A tryptophan on a helix of the target, the desumoylating isopeptidase 1-like protein from Tenebrionidae, was the landmark of this binding site. A 63-residue minibinder met it with both of its helices, and the first helix continued across neighboring target loops and a patch of hydrophobic side chains. All structures were computed, and whether a change helped or hurt binding was a prediction that no experiment checked.

Target sequence: MGAPVLLYMYDLSEGWCRNLGPLCPVNAVWHTSIVIYGKEYVFGSTGITFHDPGKPDKVIELGETDLPPFEFKVYVKELKYTEWTGASYDPFKHNCNHFTDHIARYLGMGPIPECVFTSVDRLRESPFYSKIVDWVTKNGQNQQK

Starting binder: NKRIRTPEEEKIAKILETKLQILLETKITIKHIFGIPNPTVKKISKEIKEIMEITLKQLRALD

Backbone model:
């Protein structure tokens, strides 16, 4: 009898892609996390964090693990201080979905669904995407000041 | 009530649809670039959502 491992999937469009139909290039844009031992593990621009489980749009049961909670915490701590620092975050090459896929594969339960990755790729095909990214990067950082 | 838009209404509809597309893509992109949670992203995302709701209402008024 092992501990359940869940993939939590959050639609960044909050349902609007479905509402707008052909105006959105995808049905959803996915952000994912791993839930194990009653905590939700997330990787973002501030690094790896965990918190009490939230309310995802979709849940996938990846499997059950015999890995003890302490050993999992040691594993995550090593990731946090090596390859998965906040400074290493890259929205296209090293993001939350790459993190959850990495953990799922480590536990022998990967890969996570391909649609998680392809939704970001299809969003990048928008004729507005590069201008939006430039605006967001410039103005999002400035507004934090 | 009408199922068929006039040419002028169709022009307005296209403008509103483009506005919705840009607003939605901006909302998604700011969350993705900065990751979540982020208080600034949450505030901007809420403001964008409010504008999207008004814009969608305007678009549906042409149906």
């Amino acid at each position: 009898m092992g501990a359940p491992v869940l993939l939590y999937m959050y639609d960044l469009s909050e349902g609007w892609c479905r509402n707008l139909g052909p105006l959105c290039p995808v049905n959803a844009v996915w952000h994912t996390s791993i839930v194990i031992y009653g905590k939700e593990y997330v990787f973002g621009s501030t690094g790896i964090t965990f918190h009490d489980p939230g309310k995802p749009d979709k849940v996938i049961e990846l499997g059950e693990t015999d890995l003890p909670p302490f050993e999992f915490k040691v594993y995550v701590k090593e990731l946090k201080y090596t390859e998965w620092t906040g400074a290493s975050y890259d929205p296209f090459k090293h993001n939350c979905n790459h993190f959850t896929d990495h953990i799922a594969r480590y536990l022998g339960m990967g890969p996570i669904p391909e649609c998680v990755f392809t939704s970001v790729d299809r969003l990048r095909e928008s004729p507005f995407y590069s201008k939006i990214v430039d605006w967001v990067t410039k103005n999002g950082q400035n507004q934090q000041k | 009530n009408k199922r068929i838009r006039t040419p002028e209404e169709e022009k307005i509809a296209k403008i509103l649809e483009t506005k919705l597309q840009i607003l939605l893509e901006t909302k998604i992109t700011i969350k993705h670039i900065f990751g979540i949670p982020n208080p600034t992203v949450k505030k901007i995302s809420k403001e964008i959502k409010e504008i999207m709701e008004i814009t969608l209402k305007q678009l549906r008024a042409l149906d």

Each variant was built on the working design, meaning the best so far, and compared with it.

## Variant 1: Q21F, I33V, G35S

In the binder's first helix, Q21 rested against target F128, and I33 against target P91 and V136. G35, in the loop that follows, had no steady contact. With all three substituted, predicted binding was weaker.

F21 still met target F128 and S35 hydrogen-bonded to target Y89, but the shorter V33 no longer reached target P91. Lost packing may have outweighed the new bond. The starting binder remained the working design.

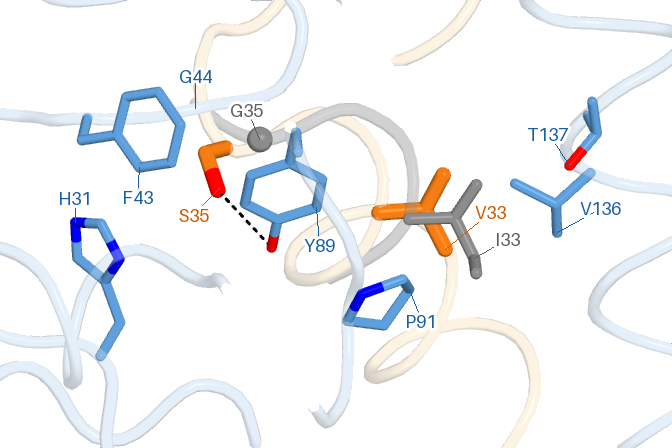
I33V and G35S near target Y89, P91 and V136, with old side chains in gray, new ones in orange and target residues in blue. These views use one predicted model apiece and draw its polar contacts as dashes; a bond that most other predictions lack is treated as absent in the text.

## Variant 2: Q21W, G35M

Larger side chains replaced binder Q21, beside target F128, and the loop glycine. This variant was inferior by the score.

W21 added contacts with target C24 and P25, and M35 reached target H31 and Y89, while binder L24 lost target C24. The added contacts did not explain the result. Glycine permits backbone shapes that other residues resist, so replacing it may have strained the loop.

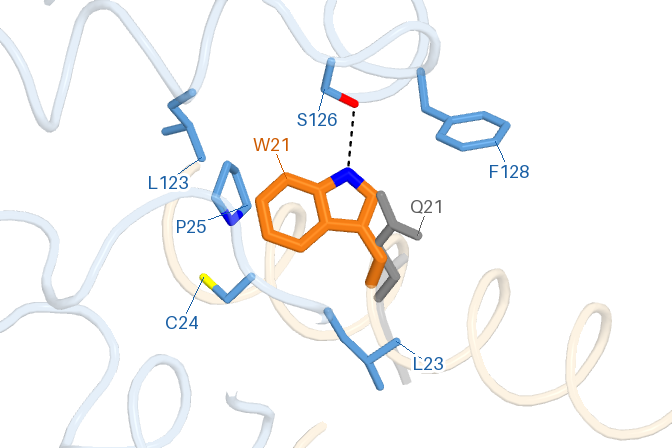
Q21W with target C24, P25 and F128.

## Variant 3: E25P, H32Q, T40D

Binder E25 hydrogen-bonded to target S126, and T40, in the second helix, touched target Q143. Binder H32 sat among target L12, P91, N95 and V120, with hydrogen bonds to target Y89 and the P91 backbone. Predicted binding became far weaker.

The binder could not be placed reliably, leaving no new contacts to read. Proline tends to disrupt helices and glutamine lacks histidine's ring, so either could have contributed.

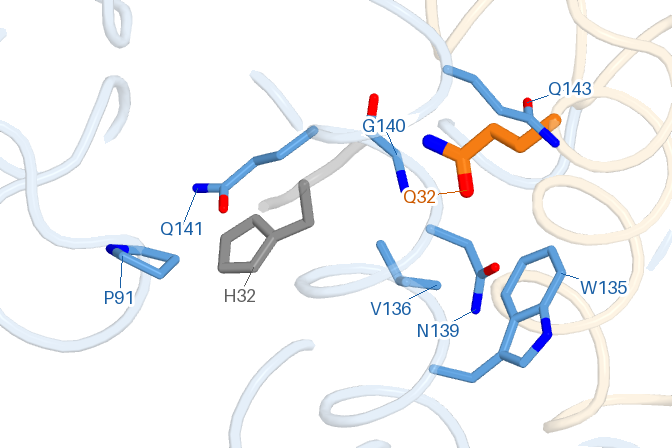
H32Q, with the variant laid onto the earlier design's pose, near target P91, V136 and G140.

## Variant 4: K27R, I28Y

On the first helix, binder K27 formed a salt bridge with target E14, while I28 lay against target L12, S13, V29 and L123. The double substitution was superior by the score and became the working design.

R27 kept the salt bridge, and Y28 retained isoleucine's partners while extending to target C17. Elsewhere, binder T29 met target Y129 and binder K49 paired with target E14. Fuller packing and better charge pairing were both plausible causes, but the two substitutions were not separated.

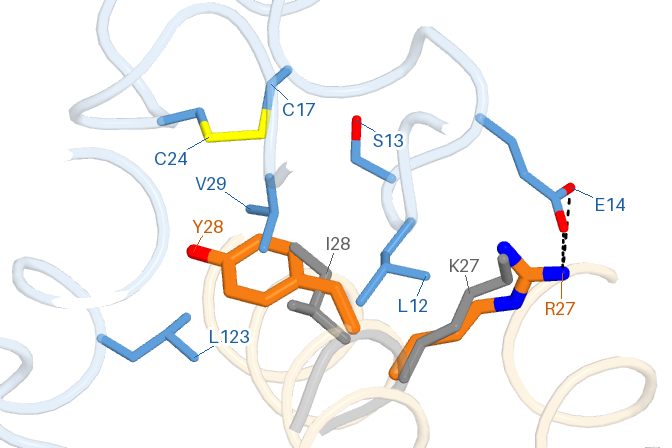
K27R and I28Y among target L12, E14, C17 and L123.

## Variant 5: K31R

Binder K31, late in the first helix, touched target L12, hydrogen-bonded to its backbone and formed a salt bridge with target E14. Arginine gave stronger predicted binding and was carried forward.

R31 preserved those interactions and also lay against target E14. Its flat guanidinium group donates hydrogen bonds in several directions, which probably suited a backbone carbonyl and a carboxylate so close together. Binder G35 also gained a backbone hydrogen bond with target S45.

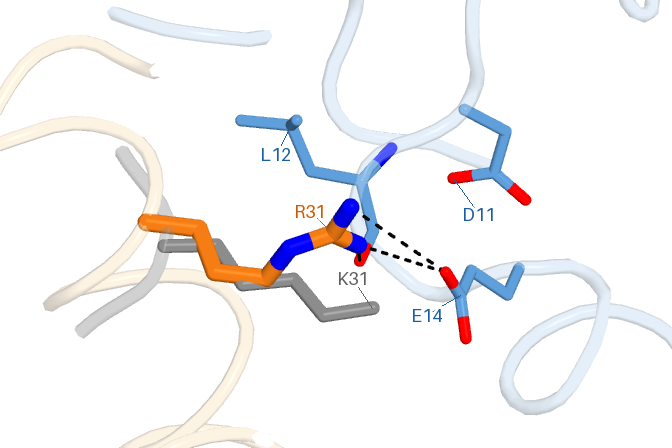
K31R beside target D11, L12 and E14.

## Variant 6: E25Y

Midway along the first helix, binder E25 now touched target P25 and F128 as well as bonding to S126. With tyrosine there, predicted binding was far weaker.

Y25 contacted target V26, L123, S126, F128, Y129 and I132, and bonded to the L123 backbone. However, binder Q21 and I22 lost target F128, and binder T26 lost target I132. In this setting, fitting the ring may have displaced neighboring parts of the helix.

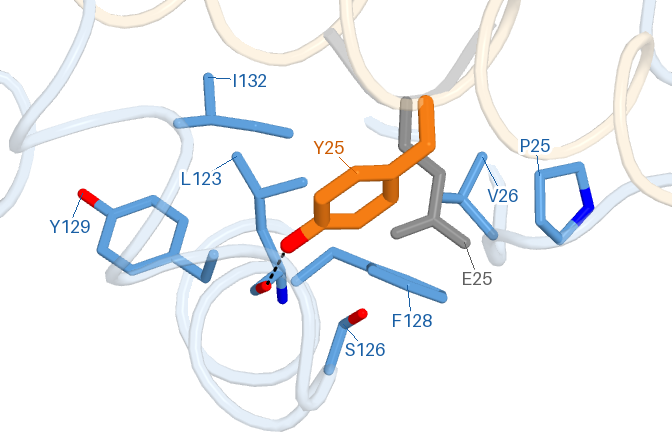
E25Y among target L123, S126, F128, Y129 and I132.

## Variant 7: E25Y, P37R

The same replacement of binder E25, the partner of target S126, came with a substitution at loop residue P37, which touched target V42. The pair was far inferior by the score.

Y25 met target L123, S126 and I132, and R37 lay against target H51 and hydrogen-bonded to it. Binder Q21, L24 and Y28 lost target F128, W16 and S13, respectively, again suggesting a poorly seated helix.

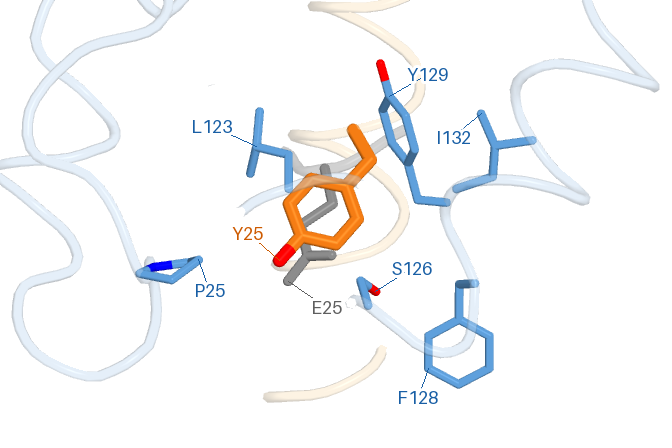
E25Y with target L123, S126 and I132.

## Variant 8: E25I, H32Q, N38S

All three original binder residues made hydrogen bonds: E25 to target S126, H32 to target Y89 and P91, and loop residue N38 to target S45. Replacing them left predicted binding much weaker.

No dependable arrangement of the complex emerged. Disturbing several polar contacts at once may have been too costly, particularly as isoleucine's side chain cannot hydrogen-bond.

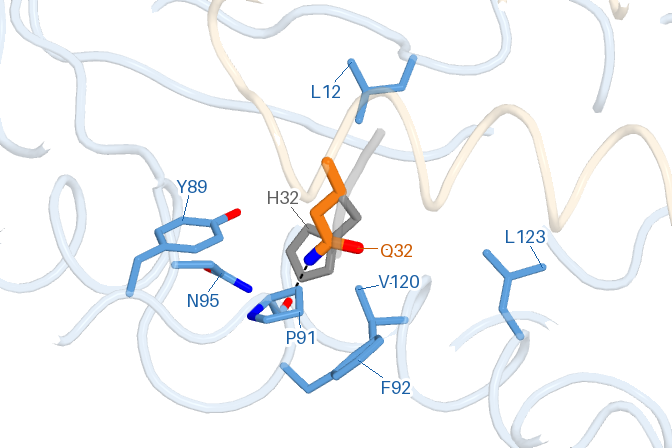
H32Q among target L12, Y89, P91 and N95.

## Variant 9: E17R

This substitution reversed the charge of binder E17, which touched target L23 from early in the first helix. Predicted binding was essentially unchanged, and the working design kept glutamate.

R17 touched the same leucine. That contact probably relied on the aliphatic stem both side chains possess, with little regard for the charge at the tip.

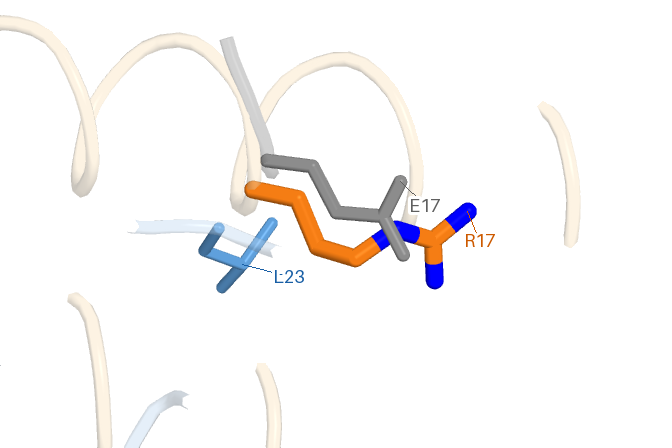
E17R beside target L23.

## Variant 10: E25Q, T29K, R31Q

Along the binder's first helix, E25 bonded to target S126, T29 rested on target Y129 and I132, and R31 engaged target L12 and E14. By the score, the variant was far inferior.

Its position on the target was uncertain. Q31 could not supply a salt bridge, and K29 would have brought a charge toward hydrophobic residues, so there was more than one likely penalty.

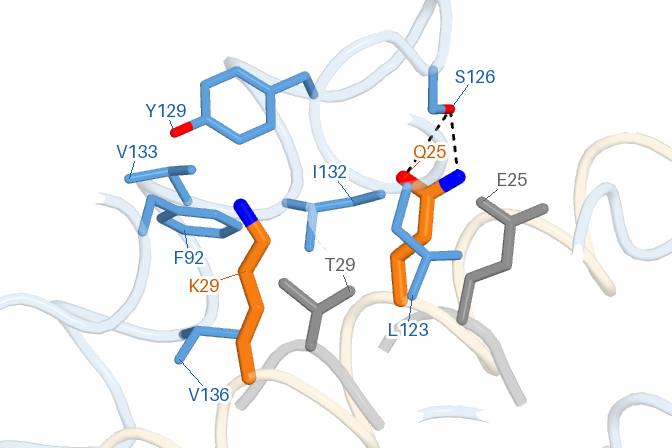
E25Q and T29K near target S126, Y129 and I132.

## Variant 11: E25D

Aspartate kept the charge of binder E25 but shortened the side chain that reached target P25, S126 and F128. Predicted binding was far weaker.

The modelled complex was too uncertain to interpret. Aspartate may have fallen short of target S126, and it also favors helices less than glutamate does. A chemically conservative substitution can still be structurally demanding.

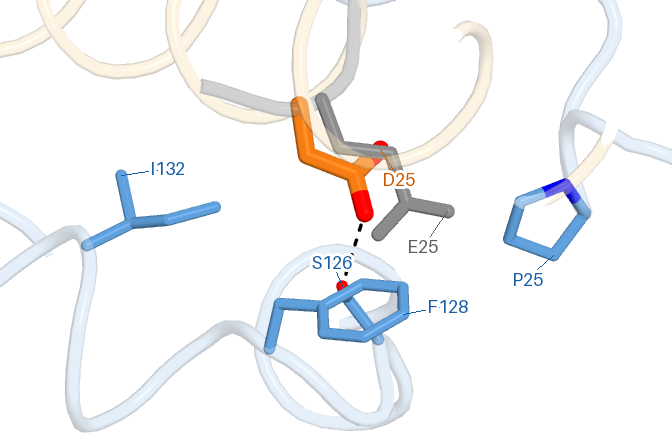
E25D with target P25, S126 and F128.

## Variant 12: Y28I, T29V

Binder Y28, then touching target L12, S13, C17, C24, V29 and L123, reverted to isoleucine. Its neighbor T29, against target Y129 and I132, became valine. The result was inferior by the score.

Binder V29 added target V133 and V136, but I28 reached neither cysteine, and binder H32 lost target L123. The smaller residue at 28 may have left a gap that the extra packing at 29 could not offset.

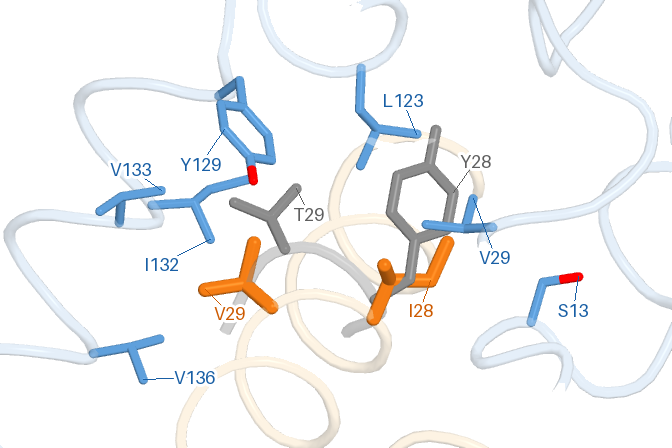
Y28I and T29V near target S13, L123, V133 and V136.

## Variant 13: R31K, H32M, L56G

Binder R31 held target L12 and E14, H32 occupied the pocket by target P91, and L56, in the second helix, leaned on target W16. Together, these substitutions gave much weaker predicted binding.

No trustworthy placement was obtained. Methionine cannot reproduce histidine's side-chain hydrogen bonding, glycine removes packing and loosens helices, and lysine undid an earlier gain. Each could have played a part.

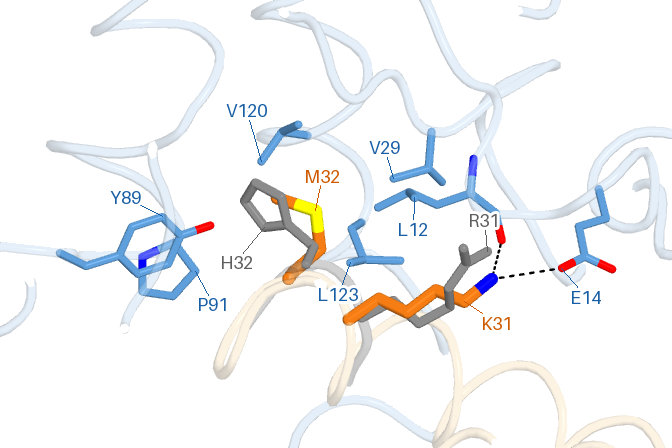
R31K and H32M near target L12, E14, Y89 and P91.

## Variant 14: L20M, Q21I, R31Y

In the first helix, binder L20 touched the target's own L20, Q21 touched target F128, and R31 paired with target E14. The variant proved far inferior by the score.

Its contacts could not be assigned with confidence. Losing the positive charge beside target E14 was a plausible cause, as in variant 10, although neither variant isolated it.

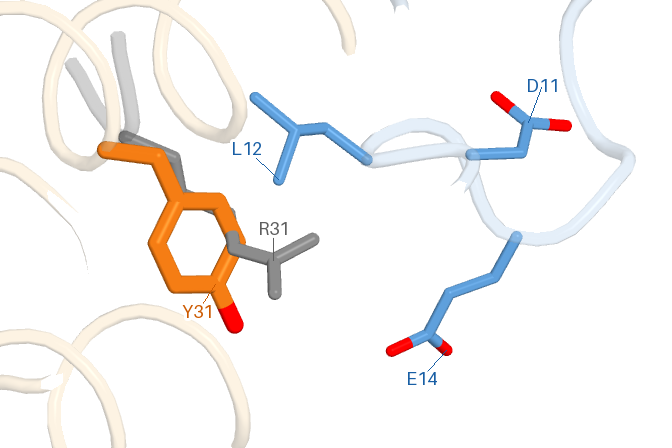
R31Y beside target D11, L12 and E14.

## Variant 15: G35T, K49N, E53V

Binder G35 shared a backbone hydrogen bond with target S45. On the second helix, K49 formed a salt bridge with target E14, and E53 lay against target W16. Predicted binding was far weaker after substitution.

The binding geometry was unresolved. Branched threonine may have distorted the loop, while asparagine removed a charge that complemented the target.

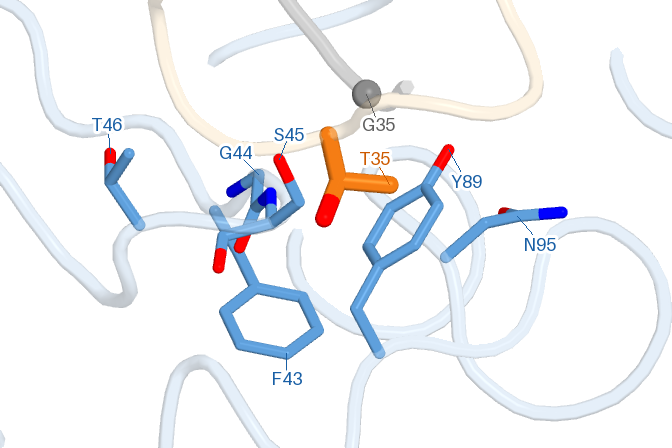
G35T, with the variant laid onto the earlier design's pose, near target G44, S45 and Y89.

## Variant 16: H32W

A larger ring replaced binder H32, which sat among target L12, P91, N95, V120 and L123 and bonded to target Y89 and P91. Tryptophan was inferior by the score.

W32 kept the bond to the target P91 backbone and added target H31 and C96, but lost the bond to Y89. Binder F34 and G35 also lost their hydrogen bonds to target S45. The extra bulk probably shifted the end of the helix and the adjoining loop.

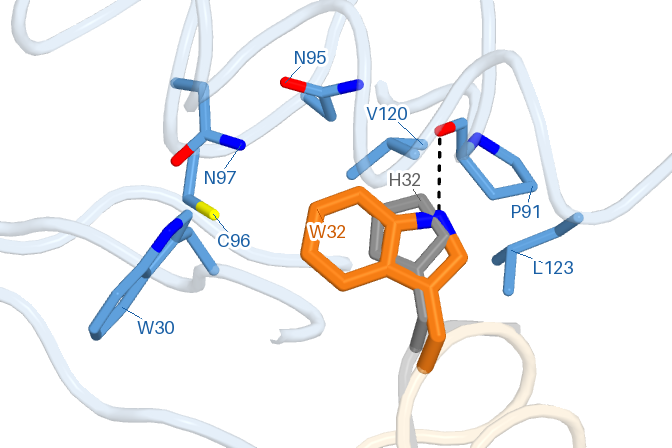
H32W among target P91, N95, C96 and V120.

## Variant 17: E25Y, Y28M, P37R

Binder E25 contacted target P25, S126 and F128, Y28 filled the space between target L12, C17 and L123, and P37 touched target V42. With these three substitutions, predicted binding was stronger, and the variant became the working design.

Y25 nestled against target L123, F128, Y129 and I132. M28 kept target L12, S13, C17 and V29 but gave up C24 and L123, and R37 touched target H51. Only Y28M distinguished this design from variant 7, so it made the difference in that background. Two tyrosines a helical turn apart may have competed for space around target L123, whereas flexible methionine left room for Y25.

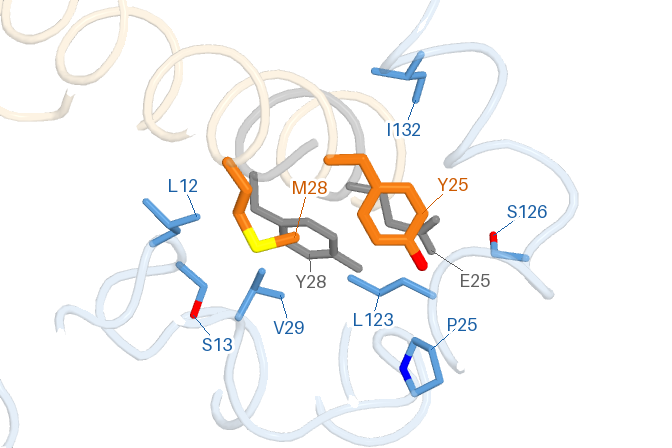
E25Y and Y28M among target L12, V29, L123 and I132.

## What the target favored

Variant 17 was the best overall, with far stronger predicted binding than the start and a confidently modelled interface. Relative to the start, it carried E25Y, K27R, I28M, K31R and P37R.

Final binder: NKRIRTPEEEKIAKILETKLQILLYTRMTIRHIFGIRNPTVKKISKEIKEIMEITLKQLRALD

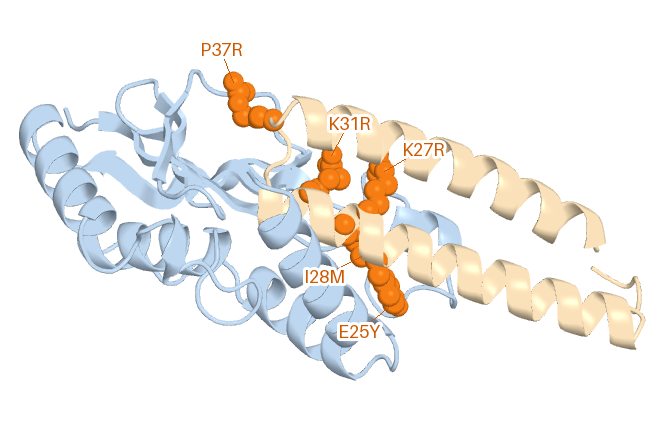
The final complex, with the target in pale blue, the binder in pale orange and side chains that differ from the start as orange spheres.

The predictions favored a first helix that presented positive side chains at binder positions 27 and 31 to target E14, with arginine preferred over lysine at 31. They favored histidine at 32, compact enough to fit beside target P91 while making hydrogen bonds. Binder positions 25 and 28 were best chosen together: tyrosine at 25 covered the hydrophobic patch around target F128 and I132, but helped only with methionine at 28. With tyrosine at 28, glutamate was the best residue tried at 25.

Around this core, the best design kept binder I33 against target P91, glycine at 35, and K49, M52, E53 and L56 against target W16. It also placed R37 against target H51. None of these positions was tested alone, and position 17 tolerated either charge.

The predictions disfavored paired tyrosines at binder positions 25 and 28, aspartate at 25 and tryptophan at 32. Combined substitutions argued, less directly, against neutralizing position 31, replacing the loop glycine, or putting proline or glycine into the helices. Added contacts tended not to help when neighboring residues lost their own.